Redesigning a minibinder for a Longimicrobium lipocalin

The target is a lipocalin family protein from Longimicrobium sp.

Target sequence: MLRGRFLIAMLIALAATLAGCGDPAGSDGITGEYTLRTVNGTAVPATLDPMTSIQAGSLELRRGGRFSFTIESSVPGSGPIPDRRVTTEEGTYTSSGSTISLFYEDVDANAVPVTGVVSGNTLTLAMPFGGAWVFVR

Starting binder, 70 residues: QKKKKSKLTLKVKLKSGKEYILEYDRKTNTITSTPAEDYSPEDIEKVEVDDDVPSHLIFYFWRYVMKQLQ

Nothing here comes from a binding measurement; every structure and outcome is a prediction.

Asp51Glu + Leu69Phe: keep or toss, binding-wise? Either, since predicted binding is about the same. Position 51, in a binder loop, only grazes the target's Arg85 with either acid. On the binder's helix, Leu69 has no lasting contact, and the larger Phe merely brushes the target's Phe129. The starting design remains the current lead.

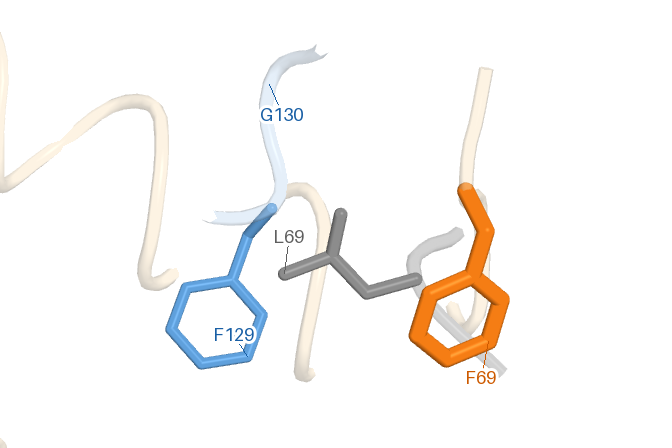
Leu69Phe near the target's Phe129 and Gly130, with the old side chain in gray, the new one in orange and target residues in blue. In every panel, a dashed line is a polar contact in that particular model; only those that persist from model to model count as bonds in the text.

Would Lys5Arg + Asp51Gly be a step backward? No, the prediction is a step forward. Lys5, in a binder loop, has no regular partner, whereas Arg forms a salt bridge and a backbone-to-backbone hydrogen bond with the target's Asp106. Gly51 stays at the fringe of the target's Arg85. The binder's Lys4 and Ser6 also gain hydrogen bonds, to the target's Glu105 and Asp108 respectively. Arginine plausibly suits this acidic loop, though the two mutations share the credit. This candidate becomes the current lead.

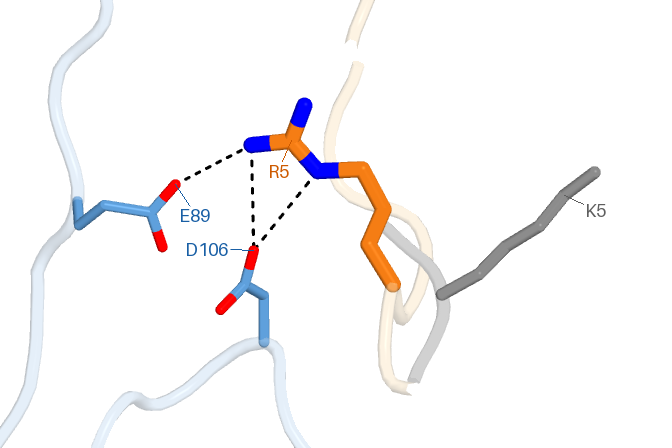
Lys5Arg with the target's Glu89 and Asp106.

How does Arg5Lys + Phe59Leu + Tyr60Trp compare with the current lead in affinity? It is predicted to fall short, and it yields no reliable model of the complex. In the lead, the binder's Arg5 pairs with the target's Asp106. On the helix, Phe59 nestles among the target's Val39, Leu48, Ile54 and Trp133, while Tyr60 lies against its Met127, Pro128, Phe129 and Trp133. Leu may underfill that greasy site, or Trp may crowd it, but the effects cannot be separated. The lead stays.

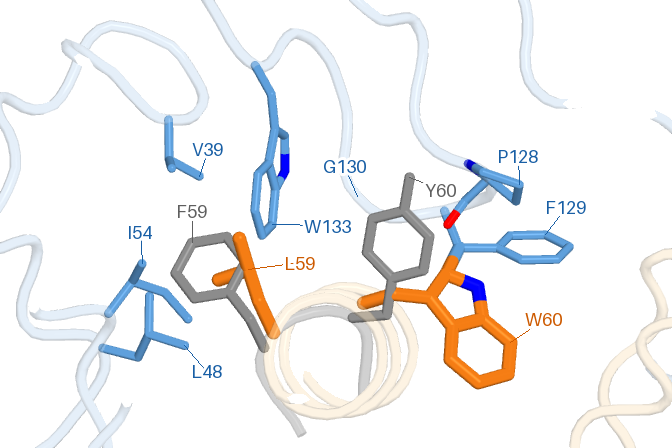
Phe59Leu + Tyr60Trp among target residues including Val39, Leu48, Ile54, Phe129 and Trp133.

If Ser6Asn went into the binder, would the complex be more or less stable? More stable, by prediction. Ser6 already hydrogen-bonds to both the backbone and the side chain of the target's Asp108. Asn keeps those bonds and also rests against that residue, so the longer amide probably gives this loop a closer fit. The binder's Lys27 picks up a salt bridge to the same aspartate. Asn6 is carried forward.

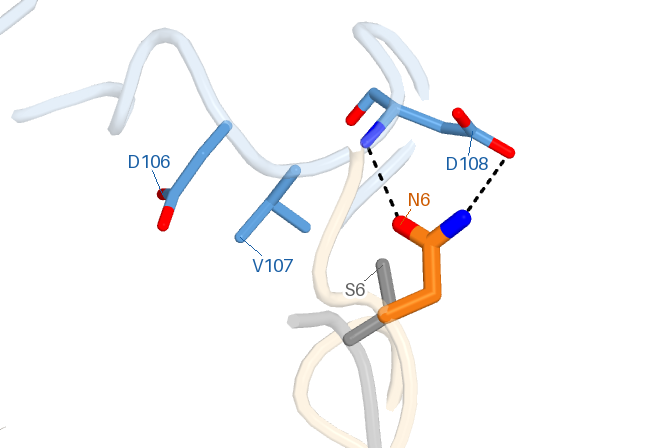
Ser6Asn beside the target's Asp106, Val107 and Asp108.

Does Ile58Phe + Tyr60Asn raise, lower or preserve binding? It is expected to raise it. On the helix, Ile58 touches the target's Val75, and the broader Phe ring reaches Thr52 and Pro76 as well. Asn60 trades tyrosine's packing for hydrogen bonds to the target's Asn40, Trp133 and Pro128 backbone, while leaning on Trp133. The binder's Phe61 now meets the target's Phe129. Wider hydrophobic cover and better-matched polar groups could both contribute, and both mutations join the lead.

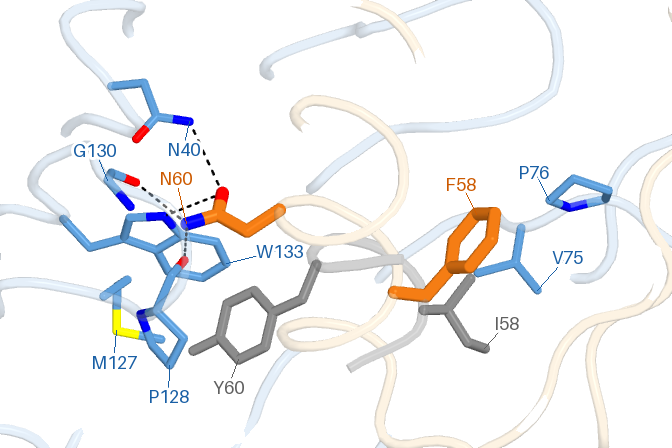
Ile58Phe + Tyr60Asn with target residues including Asn40, Val75, Pro76, Pro128 and Trp133.

Does Asp50Leu + Val53Pro + Arg63Glu give better affinity than the current lead? Yes, far better predicted affinity. On the helix, Arg63 lies against the target's Asn40 and Leu48; Glu keeps the Leu48 contact and hydrogen-bonds to Asn40. In the preceding binder loop, Leu50 gives up a backbone bond to the target's Arg85, which Pro53, like Val, only skims.

Elsewhere, the binder's Asn29 and Lys46 gain bonds to the target backbone at Ala9 and Gly77, while the binder's Arg5 loses its salt bridges. Proline may stiffen the approach to the helix, but no mutation can be credited individually. All three are kept.

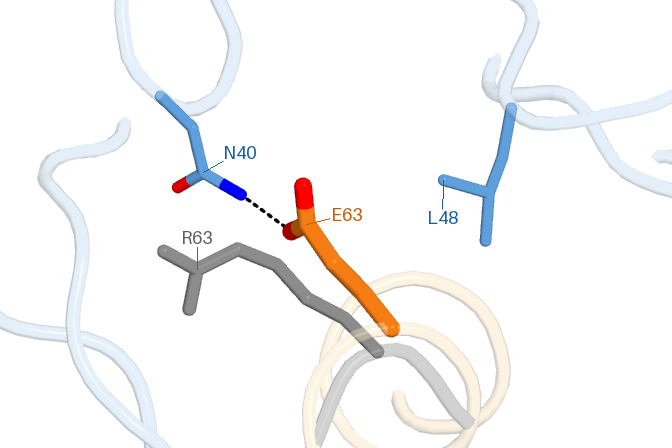
Arg63Glu with the target's Asn40 and Leu48, the old binder laid onto the new pose.

Lys27Ser + Glu42Asp: keep or toss? Toss, as predicted binding is far worse. Position 27, in a binder loop, touches the target's Asp108 as either Lys or Ser, and position 42 stays clear of the target with either acid. The binder's Asn29 and Lys46 lose their bonds to the target backbone, but the contacts at the mutated sites do little to explain so large a drop.

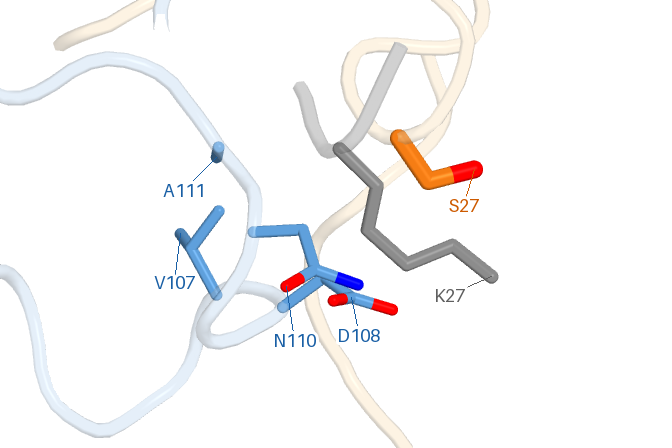
Lys27Ser from this pair, near the target's Val107, Asp108, Asn110 and Ala111.

Would Lys27Ser alone be a step backward? Yes, a large one in the prediction. Ser hardly reaches the target's Asp108, the binder shifts, and its Arg26 loses a salt bridge to the target's Glu89. New bonds elsewhere do not make up the difference. In this setting, a long, positive side chain may help seat the binder beside the acidic loop. Lys27 stays.

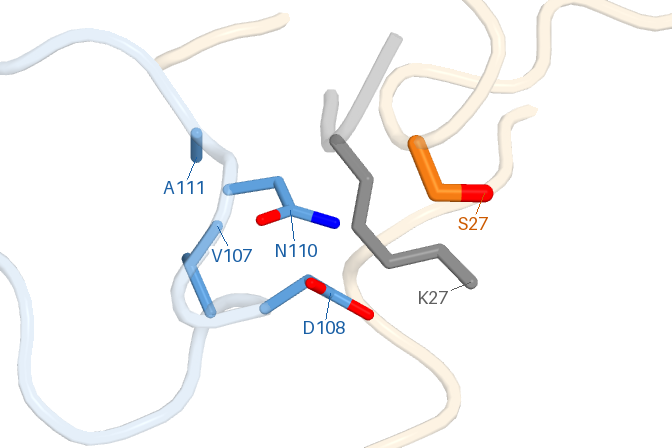
Lys27Ser alone, with the target's Val107, Asp108, Asn110 and Ala111.

How does Glu48Gln + Trp62His + Tyr64Asp compare with the current lead? Its predicted affinity falls far short. Gln48, on a binder strand, keeps the contacts with the target's Gly77 and Ser78. On the helix, Trp62 covers the target's Leu48, but His instead touches Pro50 and Met51 and makes a backbone bond to Asp49. Asp64 abandons tyrosine's contact with the target's Phe129, and the binder moves. Losing large aromatic rings from hydrophobic surfaces is a likely cause, and the candidate is dropped.

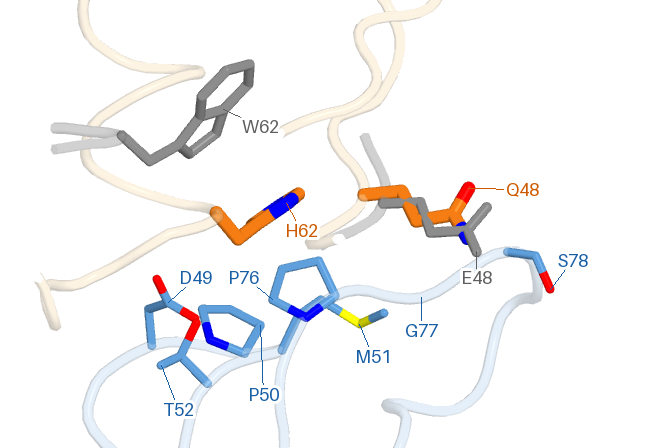
Glu48Gln + Trp62His near the target's Asp49, Pro50, Met51, Gly77 and Ser78, the old binder laid onto the new pose.

With Tyr20Phe + Lys27Ser, would the complex be more or less stable? Much less stable, as modelled. Position 20, on a binder strand, does not engage the target with either ring. Ser27 again has only a glancing contact with the target's Asp108, the binder shifts, and its Arg26 parts from the target's Glu89. This resembles Lys27Ser alone, so Phe20 appears to offer no rescue. Neither is kept.

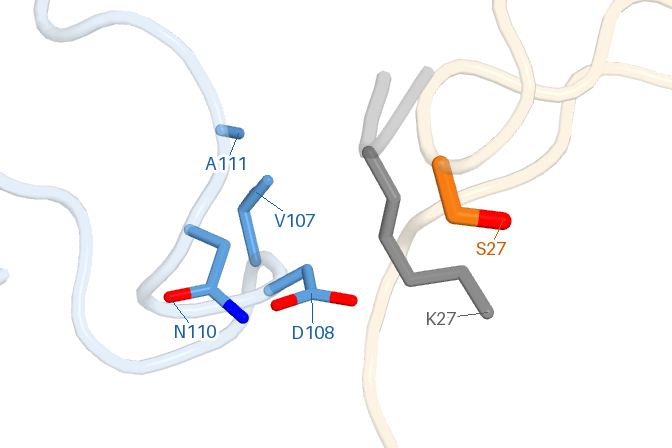
Lys27Ser from this candidate, beside the target's Val107, Asp108, Asn110 and Ala111.

Does Glu42Asp + Gln68Lys raise, lower or preserve binding? The prediction is that it lowers it. Position 42 again has no target partner. Gln68, near the end of the helix, makes a backbone hydrogen bond to the target's Arg5 and rests on its Phe6; Lys does neither. A positive charge may be unwelcome beside the target's arginine, although Asp42 could contribute too. The lead is unchanged.

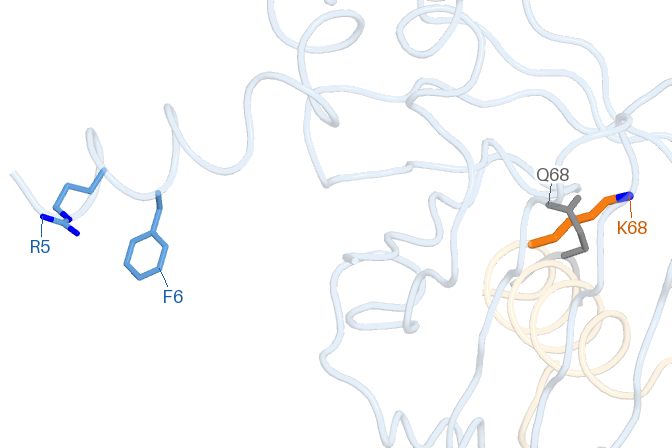
Gln68Lys near the target's Arg5 and Phe6.

Does Lys4Ser + Asn6Ser + Asn60His give better affinity than the current lead? No, predicted affinity is far poorer, and the binder's placement becomes too uncertain to read new contacts. In the lead, the binder's Lys4 and Asn6 hold the target's Glu105, Asp106 and Asp108. Its Asn60 hydrogen-bonds to the target's Asn40 and the backbone of Pro128 and Gly130. Disturbing both regions may be too much, and the candidate is set aside.

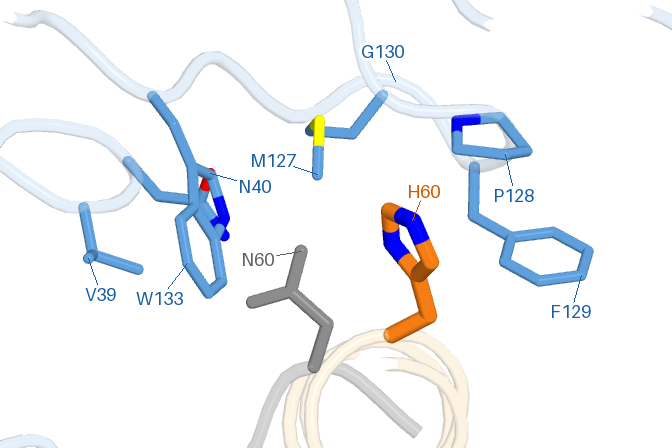
Asn60His with target residues including Asn40, Pro128, Gly130 and Trp133.

Asn60Asp: keep or toss? Toss; computed binding is far worse. Asp is nearly the same shape as Asn, yet it loses the hydrogen bonds to the target's Asn40, Pro128 and Gly130 and simply sits against Met127 and Phe129. The likely reason is that an amide can donate hydrogen bonds to backbone carbonyls, while a carboxylate cannot and brings a charge into nonpolar surroundings.

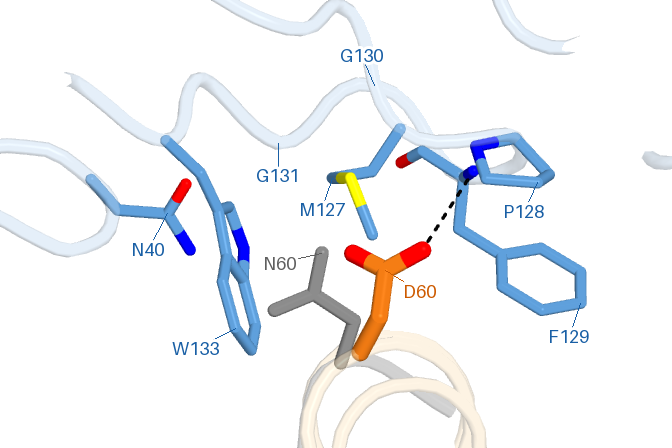
Asn60Asp among target residues including Asn40, Met127, Pro128, Phe129 and Gly130.

Would Leu22Val + Glu37Val + Leu69Ala be a step backward? Yes, predicted binding worsens sharply. All three binder positions face the start of the target chain: Leu22, on a strand, grazes Phe6; Glu37, in a loop, touches Leu2 and Phe6; and Leu69, on the helix, meets Leu2. The shorter replacements lose all these contacts and the binder shifts, which suggests that reach matters here. None is carried forward.

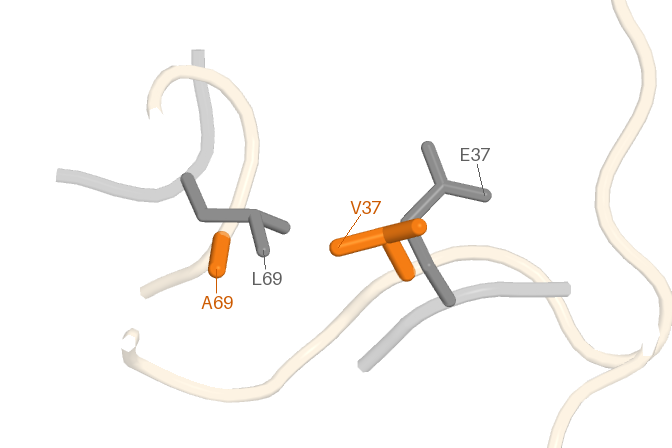
Glu37Val + Leu69Ala, with the old binder laid onto the new pose and no target residue close enough to be drawn.

How does Lys27Ser + Pro35Lys compare with the current lead? Its predicted affinity is a close match. Ser27 stays against the target's Asp108, and position 35, in a binder loop, remains out of contact. The binder's Arg5 gains a salt bridge to the target's Glu89, while its Asn29 leaves the target's Ala9. Lys35 seems to offset the cost of Ser27, though the contacts do not show how. The lead stays.

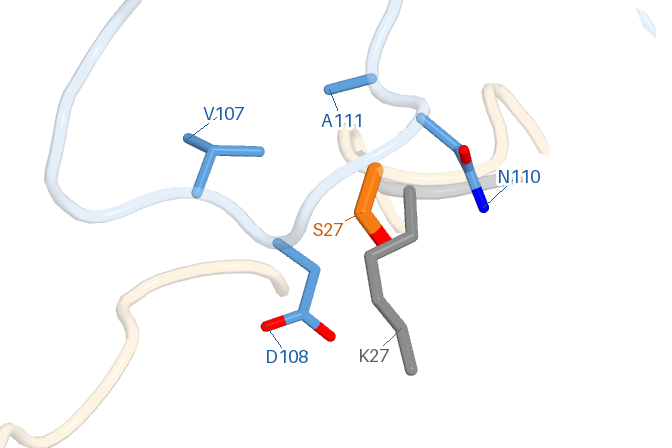
Lys27Ser in this pairing, with the target's Val107, Asp108, Asn110 and Ala111.

With Phe59Leu + Tyr64Val + Gln70Tyr, would the complex be more or less stable? Far less stable, by prediction, and no dependable arrangement emerges. In the lead, the binder's Phe59 fills a site lined by target residues including Val39, Ala46, Leu48 and Ile54. Tyr64 lies on the target's Phe129, and the terminal Gln70 makes a backbone bond to the target's Arg5. Shrinking both aromatics may weaken the hydrophobic core of the interface, but no single mutation can be blamed. The candidate is dropped.

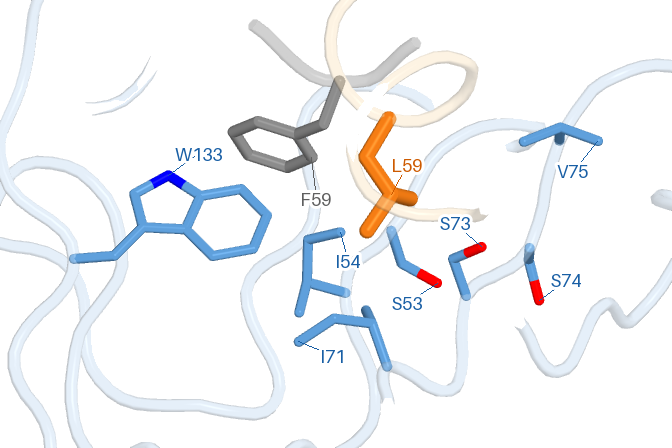
Phe59Leu near target residues including Ile54, Ile71, Val75 and Trp133, the variant laid onto the earlier design's pose.

The best design overall carries Lys5Arg + Ser6Asn + Asp50Leu + Asp51Gly + Val53Pro + Ile58Phe + Tyr60Asn + Arg63Glu. It is predicted to bind far better than the start, with a confidently modelled interface.

Final binder: QKKKRNKLTLKVKLKSGKEYILEYDRKTNTITSTPAEDYSPEDIEKVEVLGDPPSHLFFNFWEYVMKQLQ

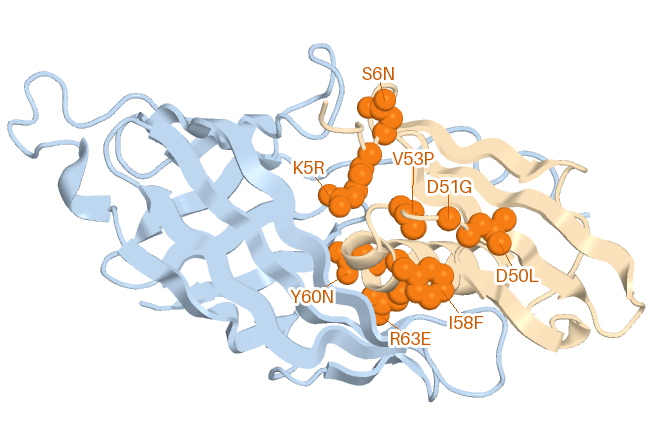
The whole final complex, with the target in pale blue, the binder in pale orange and side chains that differ from the start as orange spheres.

Against this target, the predictions favor a binder helix rich in aromatics: Phe58 over the target's Val75 and Pro76, Phe59 beside its Val39 and Ile54, Trp62 on its Leu48, and Phe61 and Tyr64 on its Phe129. Well-placed polar groups complete the fit. The binder's Asn60 bonds to the target's Asn40 and nearby backbone, its Glu63 to that same Asn40, and its His56 to the target's Glu89.

Along the target's acidic stretch from Glu105 to Asp108, the predictions favor basic and amide side chains, namely the binder's Lys4, Arg5, Asn6 and Lys27, with Arg26 reaching the target's Glu89. They argue most directly against Asp at binder position 60 and against Ser at 27, which holds level only when paired with Lys35. Less certainly, since these changes come in groups, they discourage shrinking the helix aromatics, placing Lys at 68, or shortening the binder side chains that meet the target's Leu2 and Phe6.